# Fitting a minibinder to a DUF4913 domain

A surface that mixes charged groups with exposed nonpolar side chains poses a double problem: a binder must cover the nonpolar patches while finding partners for the charges it brings out of water. One such site, rich in acidic residues, lies on a DUF4913 domain-containing protein from Actinomycetes.

Target: MTDEDLDDWRDVEPTDQAEAATAGQMVFASVDDFVAERLRYMYARRVGPQNVAQHRWAADWWNYPEAVSRLEALWRSWEHLRLDGPLGMSTWWRDHADYHMAVLLSPEGPFAKSMDRNEGTESLPHRPRPVEVG

Starting 93-residue binder: DSFFERYAGRRPSSPPSRPFDPARSRAMLVLLAQEPPGSERRARIAEYLERDLAEAYFYYGARAKRDPHDAEAWDMMDDARLFLRLAERLARQ

This is the structural model for those sequences.
Amino acid sequence: MTDEDLDDWRDVEPTDQAEAATAGQMVFASVDDFVAERLRYMYARRVGPQNVAQHRWAADWWNYPEAVSRLEALWRSWEHLRLDGPLGMSTWWRDHADYHMAVLLSPEGPFAKSMDRNEGTESLPHRPRPVEVG
Amino acid sequence: DSFFERYAGRRPSSPPSRPFDPARSRAMLVLLAQEPPGSERRARIAEYLERDLAEAYFYYGARAKRDPHDAEAWDMMDDARLFLRLAERLARQ
């Protein structure tokens, strides 16, 4: 008997039971992952200081407690609403994303003093959170 | 570590050798969950899935970032990431 005889699972067919096995799983493990890999591309705006753009965003957004709180809410509502039928994502955009992002992007909002601007594309600027040694 | 940094060493230099099929990956996750903890077969399924899904994640992620209007690429990236996280959890059981 070879190792190939042990690997019959490679020919498995899709089943309806497989959909149930993935139910309730989140795509992103953290708000950090959600912002870095999804939101910054989904909610693209030209950002920069006063003479560059009308909108503000900080690449180090995790230093801003209000931003962290709002982005946490956006991440968790996205994880729920992406699964909520044909209206879920429309609800997320209208009721959650547009409201919180309008606050965050405002020149009078939490990122008002940011000098960060887009780099090449209109995706929001982002800097990885430093790893703390514990 | 971010999710991206954990899997960055698995970035493919070429297109995936096998087309990513989310429905097949779901079926493999069910088989993985049914295997006894510590079994050789469980380890082999988990290793295959983690490699295959990480490859798909980076491929579709790169496509989506080059063309943010590519809805299919975003959907495949999301699926690959979700399934990879589940495969990791199941592998540790």

All structures and binding changes described here were computed, not observed. Each round edited the parent, the best design up to that point. Edits always name binder residues, and target residues are marked as such.

## Helix 4 and the target's Q25–A29 loop

Round 1 made R81Q/L82Q/R85K in helix 4. R81 had touched target V27 and F28 and paired with target D33, L82 had rested on target Q25, M26 and V27, and R85 had hydrogen-bonded to the backbone of target M26. Predicted binding was far weaker than the parent's. No reliable pose emerged, so the loss could not be traced to particular contacts.

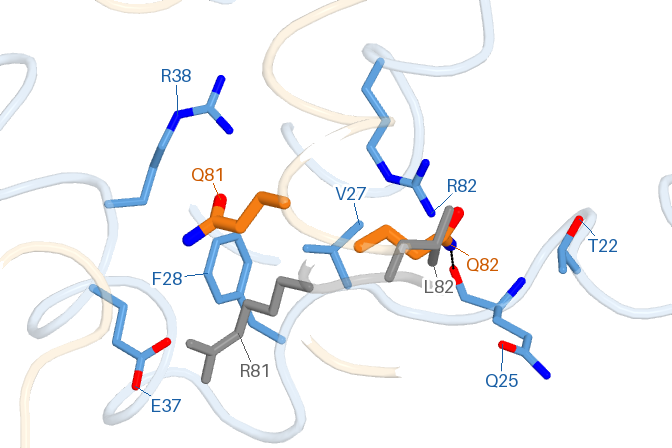
L82Q and R81Q near target Q25, V27 and F28, with old side chains gray, new ones orange and target residues blue. Here and below, any dashes link polar atoms that lie close in one sampled model; the text counts only contacts that most of the models share.

Round 2, I45L/R81Q/L82K, changed two of those positions again, along with helix 3's I45, which had leaned on target W9. One would expect this variant to bind far more weakly. Its placement was also uncertain. Both rounds had removed R81's charge and made position 82 polar, either of which might have been costly.

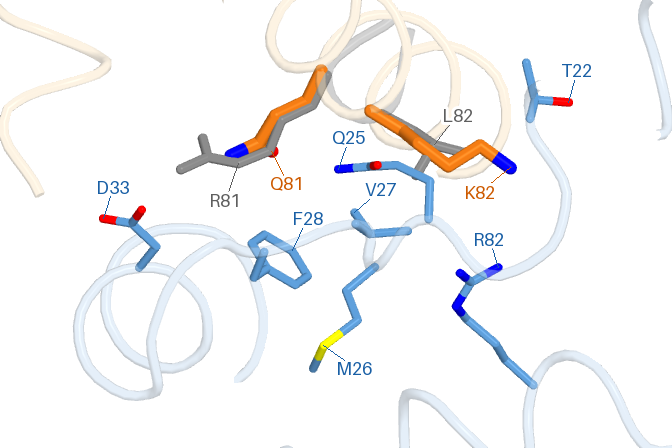
L82K and R81Q beside target M26, V27, F28 and D33.

Round 3, I45E/K65E/R81K, altered I45 and R81 together with K65, a helix 3 neighbor of target Y41. Modelled affinity came out far behind, again without a dependable pose. Lysine preserved the charge at 81, but two new carboxylates may have suited an acidic target poorly.

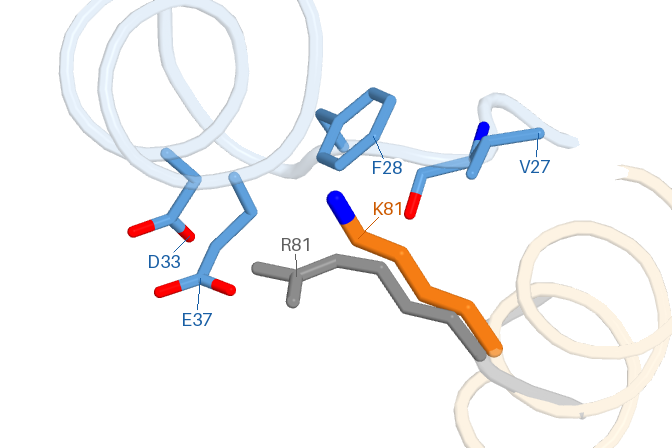
R81K, laid onto the parent's pose, beside target V27, F28, D33 and E37.

## Around target W9 and R10

Round 4 made the single edit M28R in helix 2, where methionine had lain against target W9. Predicted binding was stronger. R28 kept that contact, extended it to target R10 and hydrogen-bonded to the target backbone there, while nearby R24 gained bonds to the backbone of target D11 and V12. Arginine probably suited the spot because its stem can cover a ring while its tip donates hydrogen bonds, which methionine cannot do. This variant became the parent.

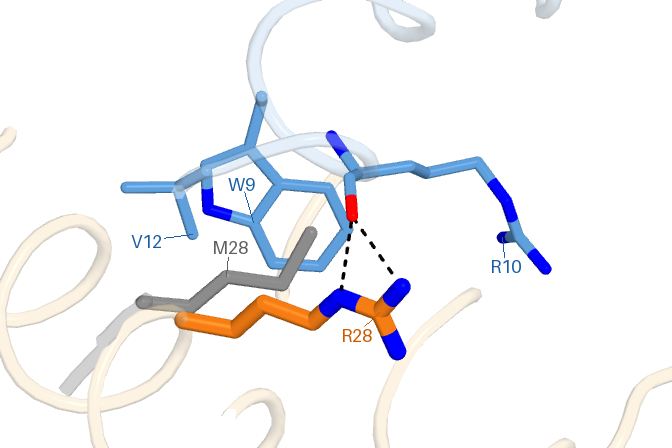
M28R beside target W9, R10 and V12.

Round 5 made D21S/Y48R/F83L. Helix 3's Y48 had touched target W9 and R10, whereas D21 in a loop and F83 in helix 4 had no lasting target partner in this parent. One would expect the variant to bind more tightly. R48 formed a salt bridge with target D3 and lay along target L6 and W9, while S21 and L83 made no steady contact. The new charge pair was a plausible cause, though untested alone. All three edits were carried forward.

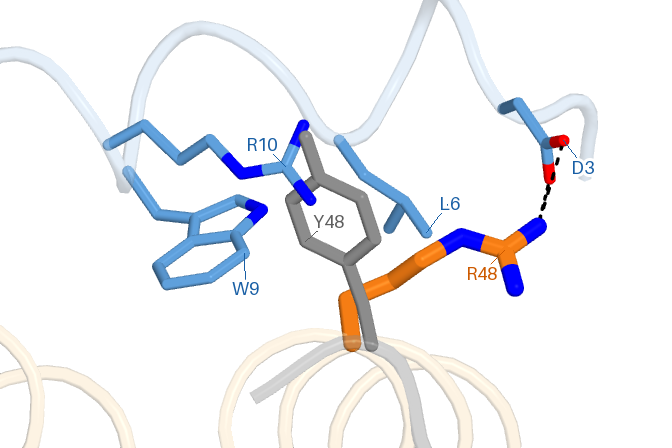
Y48R among target D3, L6, W9 and R10.

## The helix 2 and helix 4 faces

Round 6 made R18Y/R24K/L82M. Loop residue R18 had sat against the like-charged target R10, R24 had bonded to the target's D11–V12 backbone and E13 side chain, and L82 had covered target Q25–V27. Computed affinity came out even, and the parent stayed. Y18 hydrogen-bonded to target R10, K24 retained only a contact with target P14, and M82 still covered target Q25 and V27. Gains and losses may have cancelled.

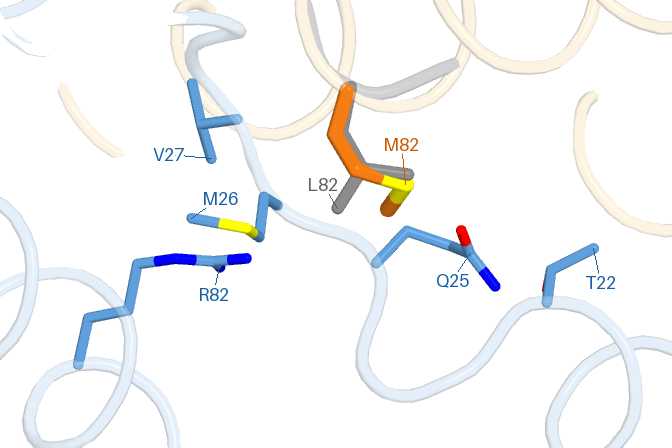
L82M beside target Q25, M26 and V27.

Round 7 made R26K/R51E/R89Q. Helix 2's R26 had touched target A18 and T22 and paired with target E19, helix 3's R51 had stood near target R10, and helix 4's R89 had grazed target Q25. Predicted binding was stronger. K26 kept the salt bridge, while E51 and Q89 had no steady partners. Relief of repulsion between position 51 and target R10 was a possible explanation, although no edit was isolated. This variant became the parent.

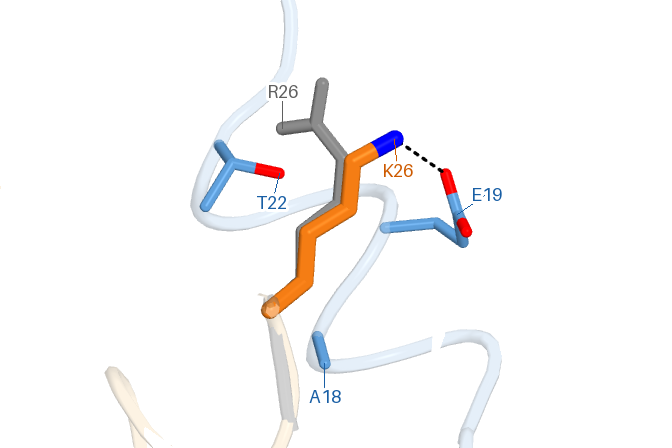
R26K beside target A18, E19 and T22.

Round 8 made L82N alone, replacing the leucine on target Q25, M26 and V27. One would expect far weaker binding. N82 still reached target Q25 and V27 but lost M26. Asparagine is similar to leucine in size, so the likely cost was shielding a polar amide from water against a largely nonpolar patch.

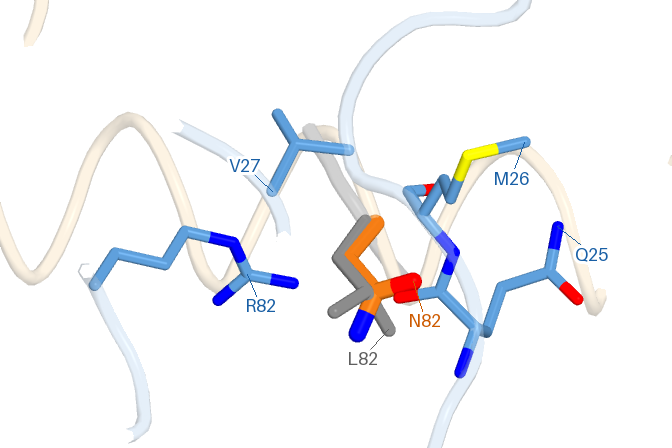
L82N beside target Q25, M26 and V27.

Round 9, A27V/L29A/L82R, changed that leucine and two helix 2 residues: A27, which had touched target V12, and L29, which had brushed target T22. Modelled affinity came out behind. V27 of the binder added contacts with target P14 and A18, and position 29 had no steady partner. The new arginine bonded to the backbone of target T22 but approached the target's own R82, and that repulsion may have outweighed the added packing.

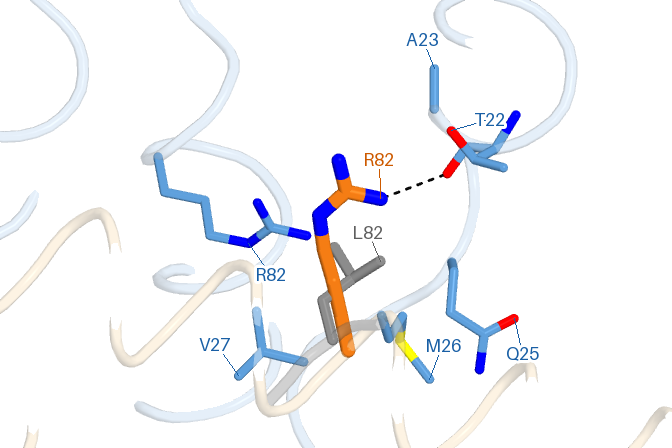
L82R near target T22, V27 and R82.

Round 10 made R24V/Y57R/R85S. R24 had bonded to the target's D11–E13 stretch, helix 3's Y57 to target E37, and R85 to the backbone of target M26. Predicted binding was weaker. V24 touched only target P14, R57 found no lasting partner, and S85 bonded to target Q25 instead. Since R24's bonds had been lost in round 6 without net harm, the other edits may have mattered here.

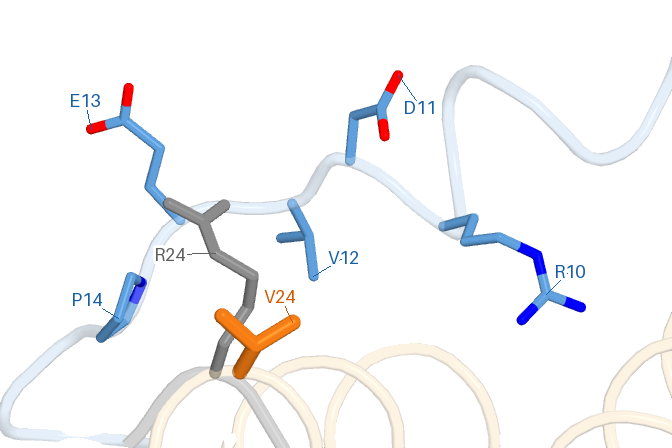
R24V beside target D11, V12, E13 and P14.

Round 11, R18L/A27P/L82D, replaced residues that had met target R10, V12 and Q25–V27, respectively. One would expect far weaker binding. No trustworthy pose was found. Proline may have disturbed helix 2, and aspartate put a charge where even neutral asparagine had fared badly.

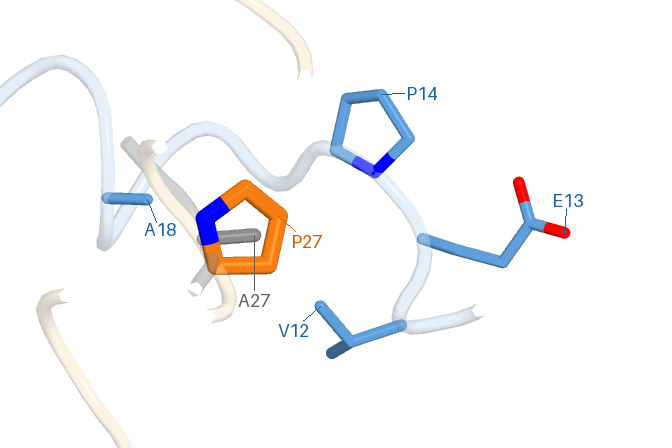
A27P, laid onto the parent's pose, near target V12, P14 and A18.

Round 12 made L49Y/D52E/R85H. In helix 3, L49 had touched target W9 and D52 had paired with target R10, while R85 had bonded to the backbone of target M26. Computed affinity came out far behind. Y49 and E52 preserved their contacts, but H85 only rested on target A29, and backbone bonds from R24 and R41 also disappeared. Histidine may have lacked arginine's reach, though the contacts did not clearly explain so large a drop.

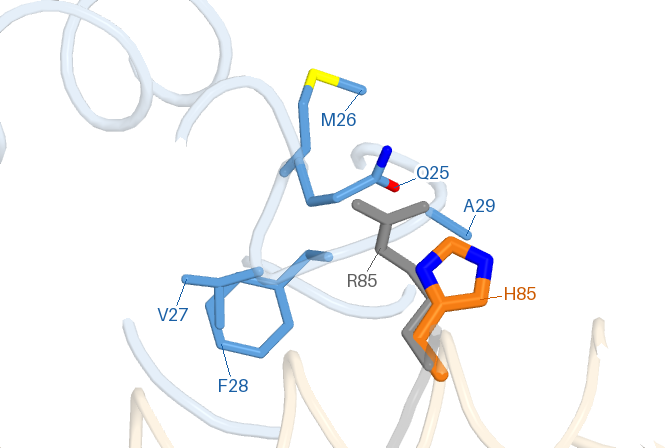
R85H beside target M26 and A29.

Round 13 made R24M/M77Y/R81I. R24 had held the target's D11–E13 stretch, helix 4's M77 had skimmed target E37, and R81 had covered target V27 and F28 while pairing with target D33 and E37. Predicted binding was on par with that of the parent, which was retained. M24 lay along target D11, V12 and P14, Y77 hydrogen-bonded to target E37, and I81 still covered target V27 and F28. R81's salt bridges thus seemed dispensable in this combination, perhaps offset by packing and the new bond.

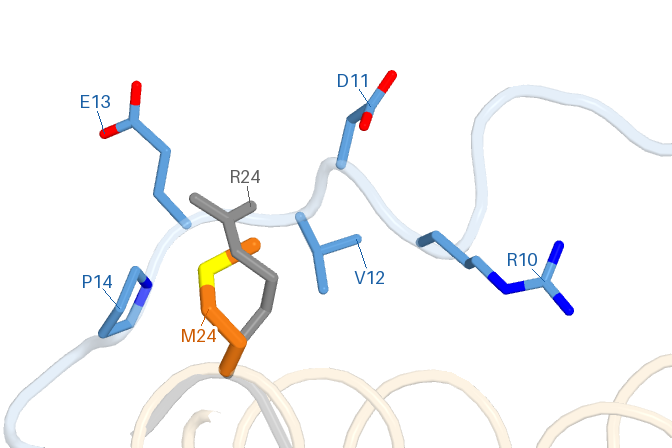
R24M beside target D11, V12 and P14.

## Helix 3 and the edges of the site

Round 14 made R41Y/R44V/L49M in helix 3. R41 had bonded to the backbone of target D5, R44 had paired with target D3, and L49 had touched target W9. One would expect far weaker binding. The binder adopted a different pose, with its new tyrosine against target E37, R38 and Y41. Losing both arginines probably loosened its hold on the target's acidic N-terminus.

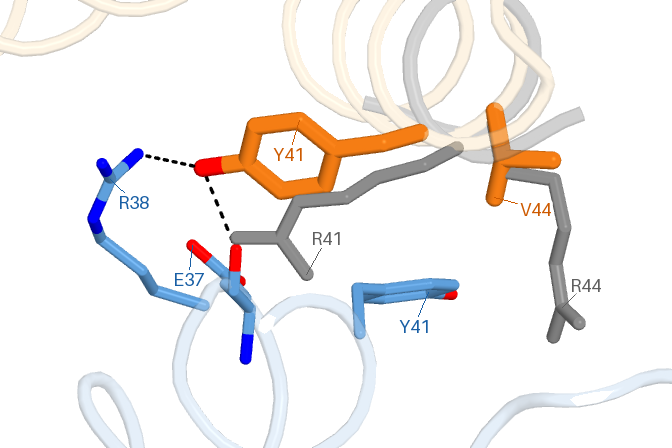
R41Y and R44V near target E37, R38 and Y41, with the parent laid onto the new pose.

Round 15 made F4K/K26D/R28D. Helix 1's F4 had touched target E37, K26 had paired with target E19, and R28 had spanned target W9, R10 and V12. Modelled affinity came out far behind, and the pose was unresolved. D26 would likely repel target E19, and D28 could not supply arginine's hydrogen bonds.

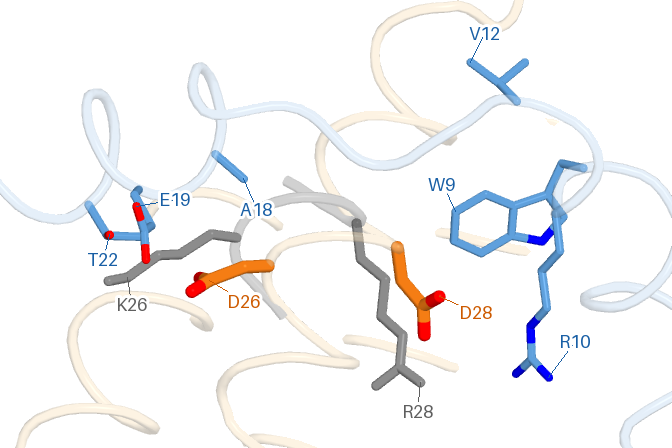
K26D and R28D near target W9, R10 and E19.

Round 16 made F4Y alone, adding a hydroxyl to the ring beside target E37. Predicted binding matched the parent's, and the edit was not kept. Y4 had no steady target contact, suggesting that this peripheral contact contributed little.

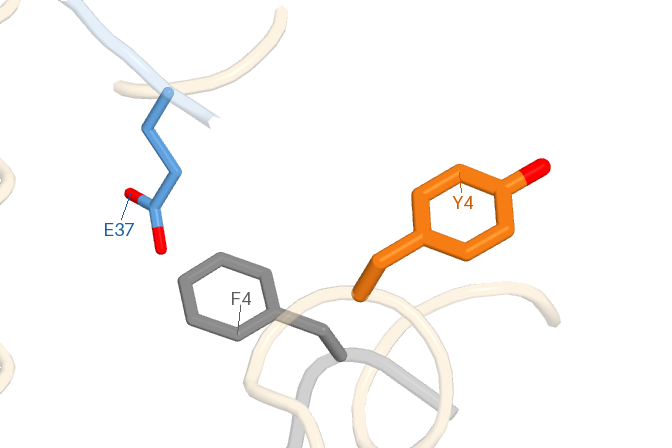
F4Y near target E37.

Round 17 made R44Q/D52L/R85K. R44 and D52 had formed salt bridges with target D3 and R10, respectively, and R85 had bonded to the backbone of target M26. One would expect far weaker binding. The pose shifted, Q44 lost contact and L52 met target D3. Because K85 kept its backbone bond, the missing helix 3 salt bridges were the likelier cause.

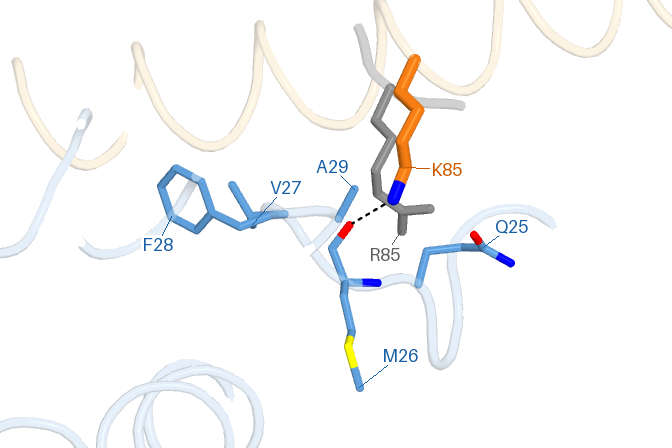
R85K beside target M26 and A29.

Round 18, K26E/R28E/L82R, replaced the partners of target E19, W9–R10 and Q25–V27, respectively. Computed affinity came out behind. In a shifted pose, E26 had no lasting partner, E28 touched target L6 and W9 without the backbone bond, and the new arginine again neared target R82. Each change could have contributed.

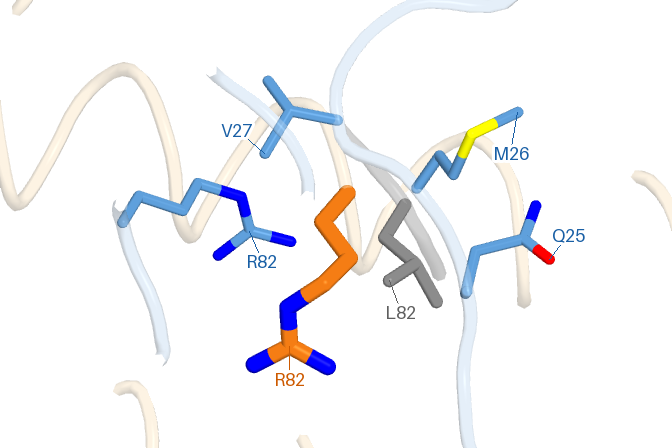
L82R beside target Q25, M26, V27 and R82.

Round 19 made R18Q/E40Q/I45L. R18 had lain against target R10, helix 3's E40 had grazed target M1, and I45 had touched target W9. Predicted binding was weaker. Q18 and Q40 made little or no contact, while L45 touched target L6 and W9. R24 and R41 lost polar contacts, perhaps through a small change in fit, but no clear cause emerged.

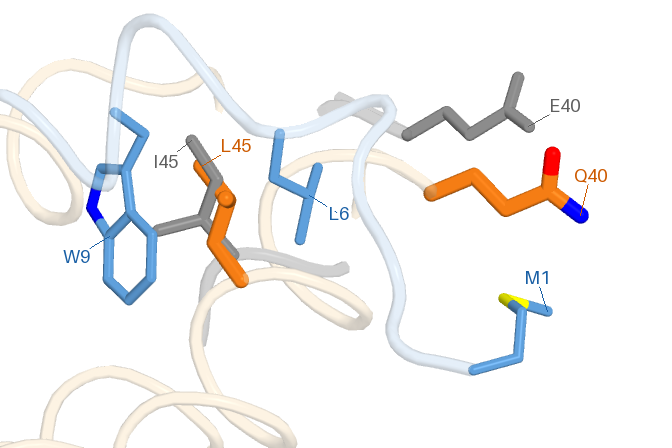
I45L and E40Q near target M1, L6 and W9.

## What the site asks of a binder

The best design was the round 7 variant, carrying D21S/R26K/M28R/Y48R/R51E/F83L/R89Q. It had a confidently modelled interface and was predicted to bind far better than the starting design.

Final binder: DSFFERYAGRRPSSPPSRPFSPARSKARLVLLAQEPPGSERRARIAERLEEDLAEAYFYYGARAKRDPHDAEAWDMMDDARLLLRLAEQLARQ

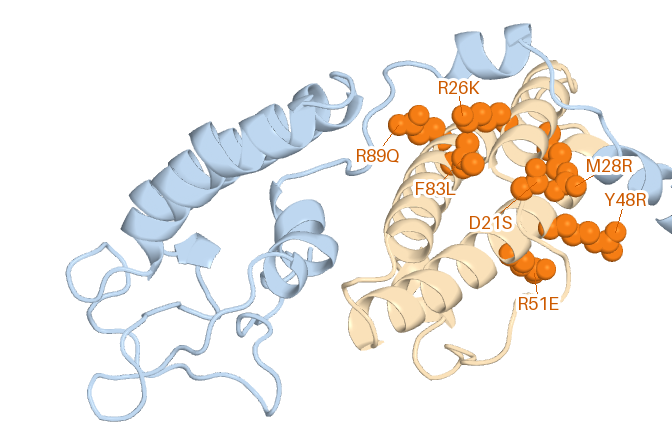
The final complex, with the target pale blue, the binder pale orange and side chains differing from the start as orange spheres.

The predictions favored two nonpolar contact regions bordered by matched charges. In one, binder L31, I45 and L49 surrounded target W9, and R28 combined packing with a backbone hydrogen bond. In the other, binder position 82 favored a nonpolar side chain against target Q25–V27: leucine, or methionine in one combination. Single edits supported the choices at 28 and 82 most directly.

Evidence from combined edits favored basic binder residues at 41, 44 and 48 toward the target's acidic N-terminus and at 26 toward target E19, an acid at 52 toward target R10, and arginine at 85 toward the backbone of target M26. Positions 4, 24 and 81 accepted some substitutions without net predicted loss. The predictions argued against polar or charged residues at 82, acids at 26 and 28, proline within helix 2, and stripping helix 3 of its charge pairs with the target.